# Substitutions in a nanobody modelled against an ArsR-type protein

The surface covered by the nanobody (VHH) centred on two helices and their connecting segment in a bacterial HTH arsR-type domain-containing protein. It combined a largely nonpolar patch, accessible backbone groups and a polar, partly acidic flank.

Target sequence: MPLRQRVVEDVARLFGVLAHPTRLRILTLLHAGEQDVSSLRDALGVPAANVSQHLALLRSRHVVTMRRQGTRIFYALRDPRVADVINRSLDILDDDVSQGRALHKAIELLRLRT

Starting binder sequence: QVQLVESGGGLVQAGGSLRLSCTASGRTDSTVMMAWFRQAPGKERDRVSAILWNGLVTWYHDSVKGRFTISRDNAKNTVYLQMNSLKPEDTAVYYCAAIERGGSFKTSGYAYWGQGTQVTVSS

Backbone model:
Amino acid sequence: MPLRQRVVEDVARLFGVLAHPTRLRILTLLHAGEQDVSSLRDALGVPAANVSQHLALLRSRHVVTMRRQGTRIFYALRDPRVADVINRSLDILDDDVSQGRALHKAIELLRLRT
Amino acid sequence: QVQLVESGGGLVQAGGSLRLSCTASGRTDSTVMMAWFRQAPGKERDRVSAILWNGLVTWYHDSVKGRFTISRDNAKNTVYLQMNSLKPEDTAVYYCAAIERGGSFKTSGYAYWGQGTQVTVSS
Repeated sequence: MPLRQRVVEDVARLFGVLAHPTRLRILTLLHAGEQDVSSLRDALGVPAANVSQHLALLRSRHVVTMRRQGTRIFYALRDPRVADVINRSLDILDDDVSQGRALHKAIELLRLRT
Repeated sequence: QVQLVESGGGLVQAGGSLRLSCTASGRTDSTVMMAWFRQAPGKERDRVSAILWNGLVTWYHDSVKGRFTISRDNAKNTVYLQMNSLKPEDTAVYYCAAIERGGSFKTSGYAYWGQGTQVTVSS
């Protein structure tokens, strides 16, 4: 397989991993700092099994890293530049001025602080 | 350090509405999660609602879902709790609390707390 075809496939898989509201929320939480599963569950209000399933996918695509501390497992962003991808996506949405100031305000509230 | 100041508490009849405000001052750019907690006399303090700094993640206790709405205005460093369809069971002191960047999102991670504001719902 040519290297350029493999890279395009890998970029597509990365976007596929980002294409879920719960995974975007997990990434936003991890951008604020390293968390274990119970902390993410508490912040999201969803079952722990659901959080673990999404984390497994994020880890399998190398978007998050995992470390063990005693009996607890902590997750962190492997590369904080995933926040730039999210912010650029928000830039694209914000350029649609036909939807007015309310959408712009919502987008500004959603931007990740760097 | 961050200071949190609540306002908007008071006495209201069942079925009524109140809007609580929590204004943050100090190093507000380091706070990543803000929440409302409440404590009735003789009861444990419970988390009522929480909101991430960008609004993307919100959480509500089951007892308030559909009645309470948390929101924030980052330009004013203020978090709101709109409380509708109030019941006598909502009577409590309501506290604003915040987690710093890097802190745990568990209850133990809330490092800053306001003084509390009394909400009393009469039947």

All structures and effects described here were predicted, and none was measured.

In the starting model, binder CDR2 residues L52, L56 and V57 covered the patch around target R25, T28 and L29. CDR3 ran along target H31 to S39, while CDR1 and part of CDR2 reached target L110 to R113. Each design carried one binder substitution and was compared with the parent sequence, meaning the best design up to that point.

Design 1. The S104->Y mutant looked like an improvement in the predictions. In CDR3, serine had hydrogen-bonded to target S39, whereas tyrosine bonded to target D36 and lay against D36, S39 and F74. Binder K106 also gained a salt bridge to target D42, although some contacts elsewhere were lost. The ring probably helped by covering surface that serine could not reach. Y104 was carried forward.

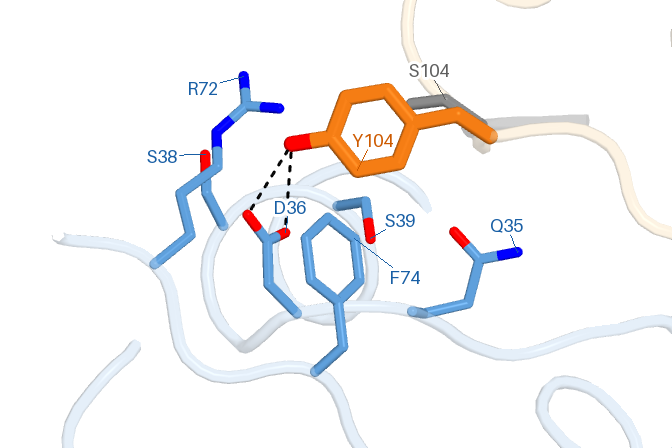
S104->Y beside target D36, S39 and F74, with the old side chain in gray, the new one in orange and target residues in blue. The close-ups each come from a single predicted structure, whose polar contacts are dashed; the text counts only contacts that most of the models share.

Design 2. G103->A: a worse predicted binder. This CDR3 residue kept its backbone hydrogen bond to target Q35, but its neighbour Y104 left target D36 and S39 and met E34. The added methyl group may have altered the loop, since glycine permits backbone angles that other residues disfavor.

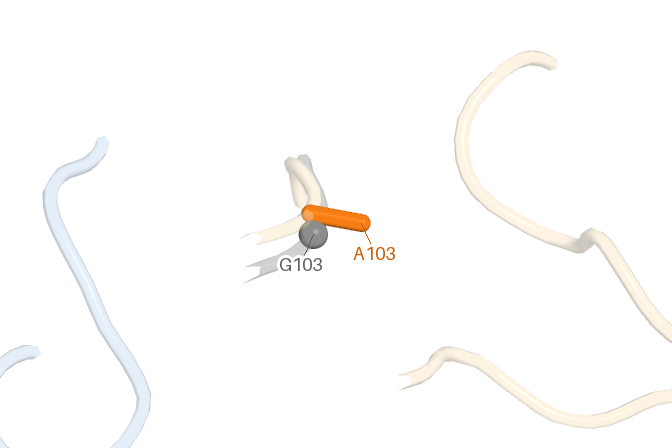
G103->A, with no target residue near enough to be drawn.

Design 3. With Y104->L, the predicted association with the target deteriorated sharply. Tyrosine had engaged target D36, S39 and F74, but the leucine variant could not be placed reliably, so its contacts were unknown. Leucine lacks both the flat ring and the hydroxyl, which suggested that hydrophobic bulk alone was insufficient.

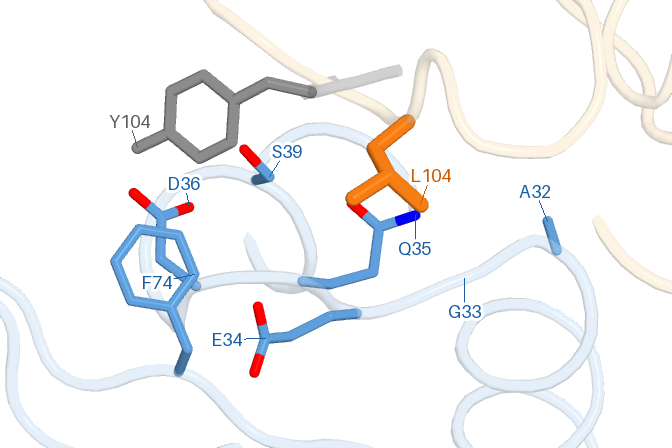
Y104->L, shown with target residues including D36, S39 and F74.

Design 4. With Y104->G in place, the binder was predicted to fall far short of the parent sequence. Again, no dependable binding geometry emerged. Glycine removed the side chain that had covered target D36, S39 and F74, and a third consecutive glycine may also have left CDR3 too flexible.

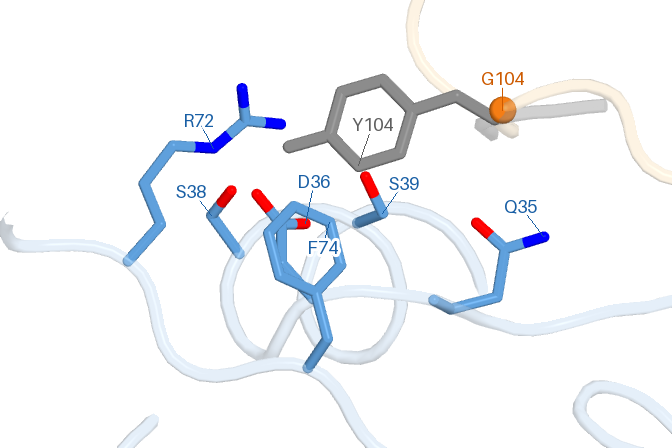
Y104->G, shown with target Q35, D36, S39 and F74.

Design 5. The L52->Y mutant appeared to be a step forward in modelled binding. Leucine at this CDR2 position had touched target L29. Tyrosine spanned target T28, L29 and A32 and hydrogen-bonded to the T28 backbone, plausibly giving fuller coverage of the helix together with a polar anchor. Elsewhere, binder N54 gained a hydrogen bond to target T28, while binder Y104 lost hold of target D36. Y52 joined Y104 in the parent sequence.

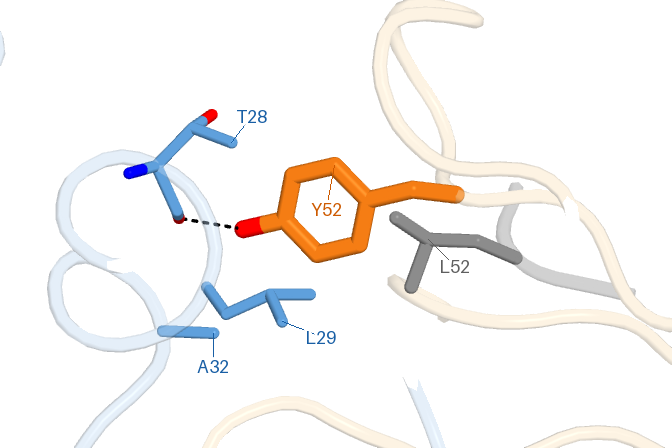
L52->Y beside target T28, L29 and A32.

Design 6. R101->W: weaker expected binding. Arginine in CDR3 had hydrogen-bonded to the backbone of target H31 and rested against A32. Tryptophan contacted target H31, A32 and R113 but lacked that bond, and binder Y104 shifted from target E34 toward D36. The broader packing apparently did not repay the lost polar interaction.

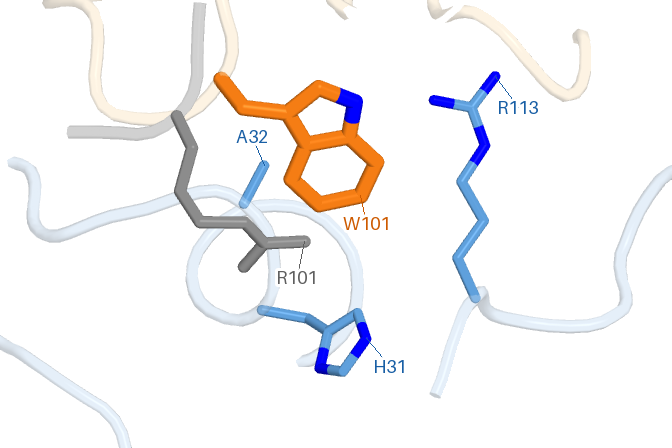
R101->W beside target H31, A32 and R113.

Design 7. With G103->T, the computed association became far poorer. The complex was too uncertain to show whether the backbone bond to target Q35 survived. Together with the alanine result, this suggested a loop conformation that needs glycine and tolerates a beta-branched residue especially badly.

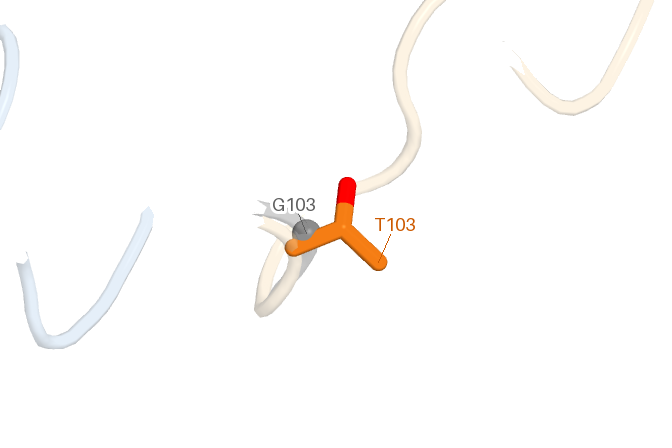
G103->T, with no target residue within drawing range.

Design 8. With F105->Y in place, the binder roughly matched the parent sequence in predicted binding. Both CDR3 rings lay against target L29, Q35, S39 and A43, and the backbone bond to Q35 persisted. The new hydroxyl bonded to the backbone of target L29, but binder Y52 lost contact with target A32 and binder N54 lost its bond to target T28. These changes may have cancelled out, and F105 was retained.

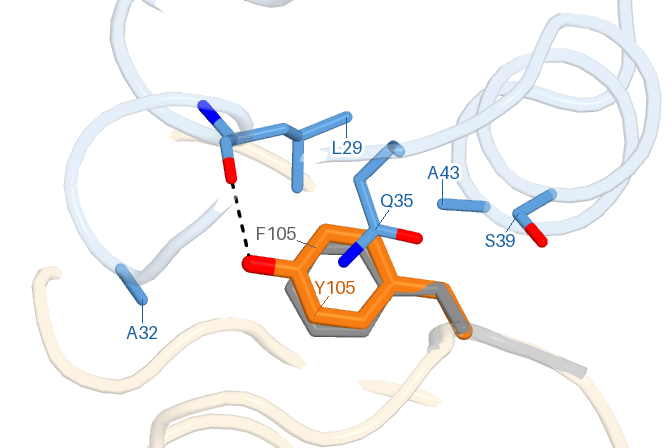
F105->Y among target L29, Q35, S39 and A43.

Design 9. The L56->Y mutant looked like a step backward in the predictions. Leucine in CDR2 had touched target T28 and bonded through its backbone to target R25. Tyrosine gave up both interactions and leaned on target L110, possibly because the larger ring fitted poorly beside the helix.

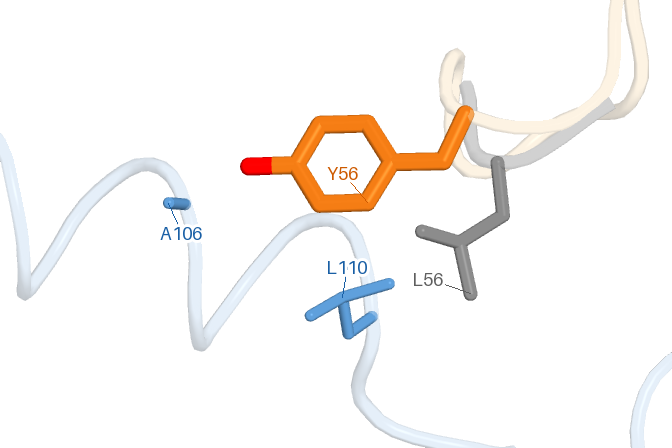
L56->Y near target A106 and L110, with the old binder superimposed on the new pose.

Design 10. M33->K: a much worse binder by prediction. Methionine in CDR1 had only grazed target L29 and A43, yet the lysine variant gave no trustworthy placement. A charge beside these nonpolar residues may have been costly, or methionine may have supported the binder's own loops.

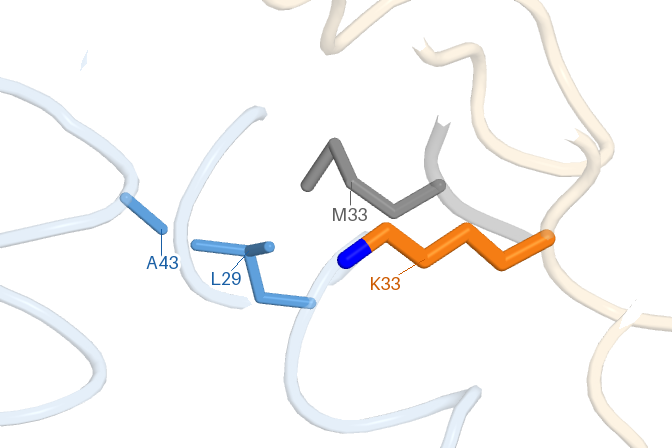
M33->K, shown with target L29 and A43.

Design 11. With L56->V, the modelled association seemed to hold. Like tyrosine, valine exchanged the contacts with target R25 and T28 for packing against L110, so that exchange did not explain the different outcomes. A compact aliphatic side chain may simply have been easier to accommodate. The parent sequence kept L56.

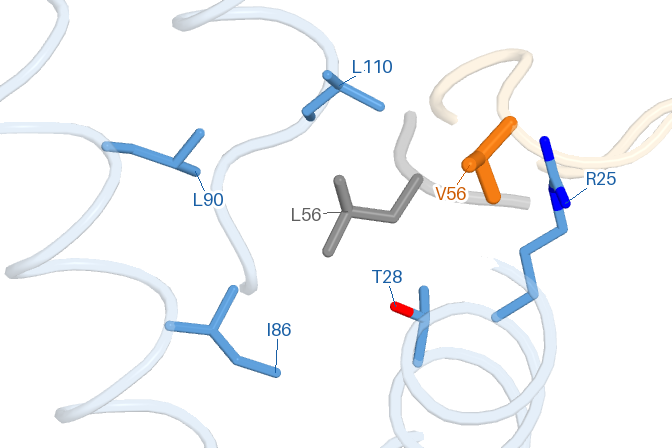
L56->V near target R25, T28 and L110.

Design 12. With V57->A in place, the binder was predicted to underperform the parent sequence by a wide margin. Valine in CDR2 had nestled against target R25, L29 and L44, whereas the alanine variant had no well-defined binding mode. Removing two methyl groups probably left this patch underfilled.

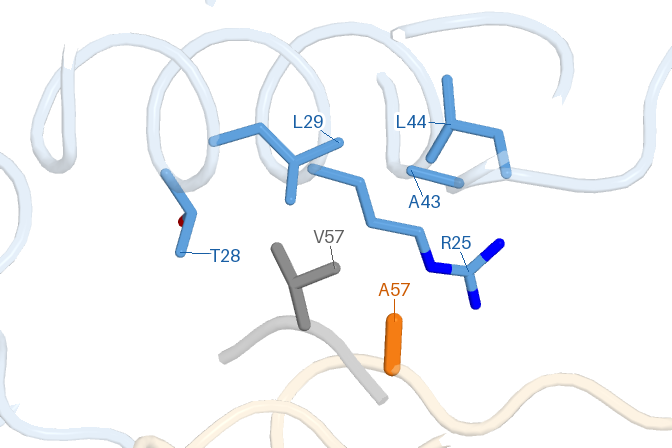
V57->A, shown with target R25, L29 and L44.

Design 13. The N54->L mutant appeared to be a large setback in computed binding. Asparagine in CDR2 had hydrogen-bonded to target T28, while leucine merely brushed target T28, L109, L110, R111 and R113. Design 8 had lost the same bond without evident cost, so the bond alone did not account for the decline. Asparagine may also have stabilized the CDR2 turn.

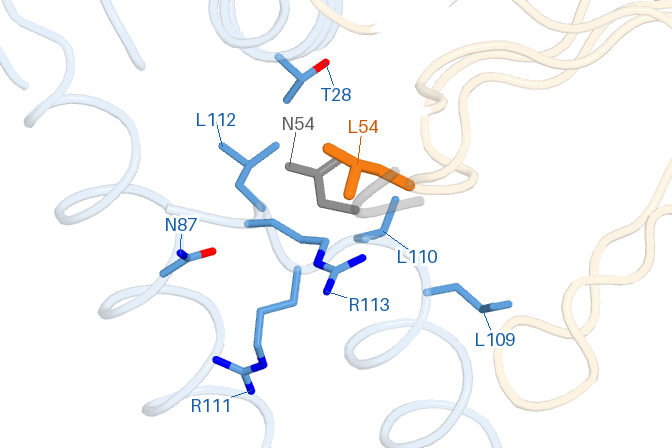
N54->L near target T28 and L109 to R113.

Design 14. With V57->I, the predicted association improved. Isoleucine kept valine's contacts with target R25 and L29 and touched T28 in place of L44. Binder Y104 regained target D36 and S39 but lost its bond to E34, and binder N54 and L56 lost their hydrogen bonds to the target. The extra carbon probably filled the patch better, consistent with the alanine result. I57 was carried forward.

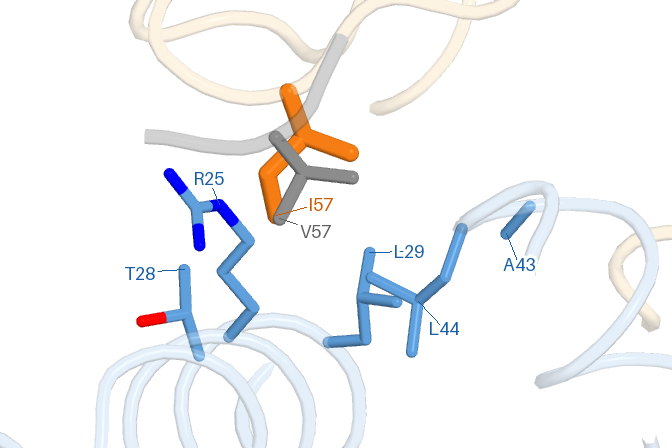
V57->I beside target R25, T28, L29 and L44.

Design 15. With T31->I in place, the binder was predicted to perform about as well as the parent sequence. Threonine in CDR1 had made no consistent target contact, and isoleucine gained only a backbone hydrogen bond to target R113. The side chain seemed to matter little, and T31 stayed.

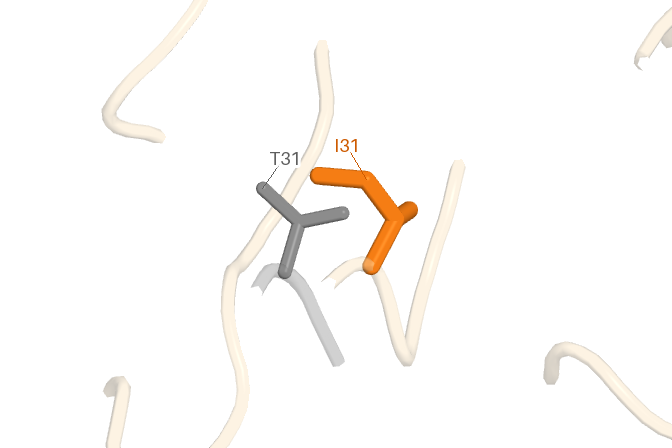
T31->I, with no target residue close enough to appear.

Design 16. The I57->E mutant looked like a major step backward in modelled binding. Glutamate formed a salt bridge with target R25 but gave up the packing against R25, T28 and L29. Binder Y52 and F105 also lost contact with target T28 and S39, respectively. The ion pair probably could not offset the lost packing and the cost of desolvating a carboxylate, and I57 was retained.

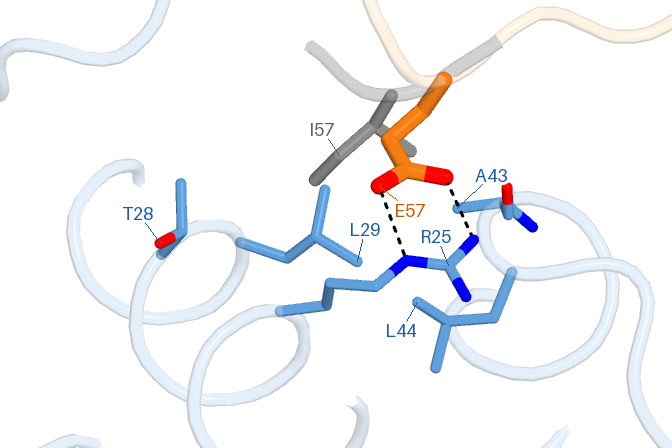
I57->E beside target R25, T28 and L29.

The best sequence overall was design 14, L52->Y/V57->I/S104->Y. It was predicted to bind far better than the starting nanobody, with moderate confidence in the modelled interface.

Final binder sequence: QVQLVESGGGLVQAGGSLRLSCTASGRTDSTVMMAWFRQAPGKERDRVSAIYWNGLITWYHDSVKGRFTISRDNAKNTVYLQMNSLKPEDTAVYYCAAIERGGYFKTSGYAYWGQGTQVTVSS

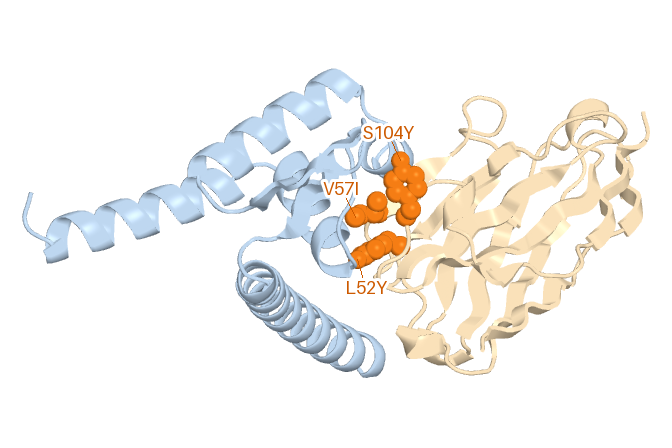
The final complex, with the target in pale blue, the binder in pale orange and the L52->Y/V57->I/S104->Y side chains as orange spheres.

On the patch formed by target R25, T28, L29 and A32, the predictions favored close nonpolar packing, with isoleucine at binder position 57 and a tyrosine at 52 that also bonded to the helix backbone. In CDR3, they favored tyrosine at 104 over target D36, S39 and F74, and accepted either phenylalanine or tyrosine at 105. Binder R101, G102 and G103 supplied hydrogen bonds along target H31 to Q35. Binder R47 and K106 engaged target D42, although neither was varied.

The predictions also favored keeping binder G103, N54 and R101, with leucine or valine at 56. They argued against lysine at binder position 33, a smaller or acidic residue at 57, any side chain at 103, a bulky aromatic at 56 or 101, and removal of the ring at 104.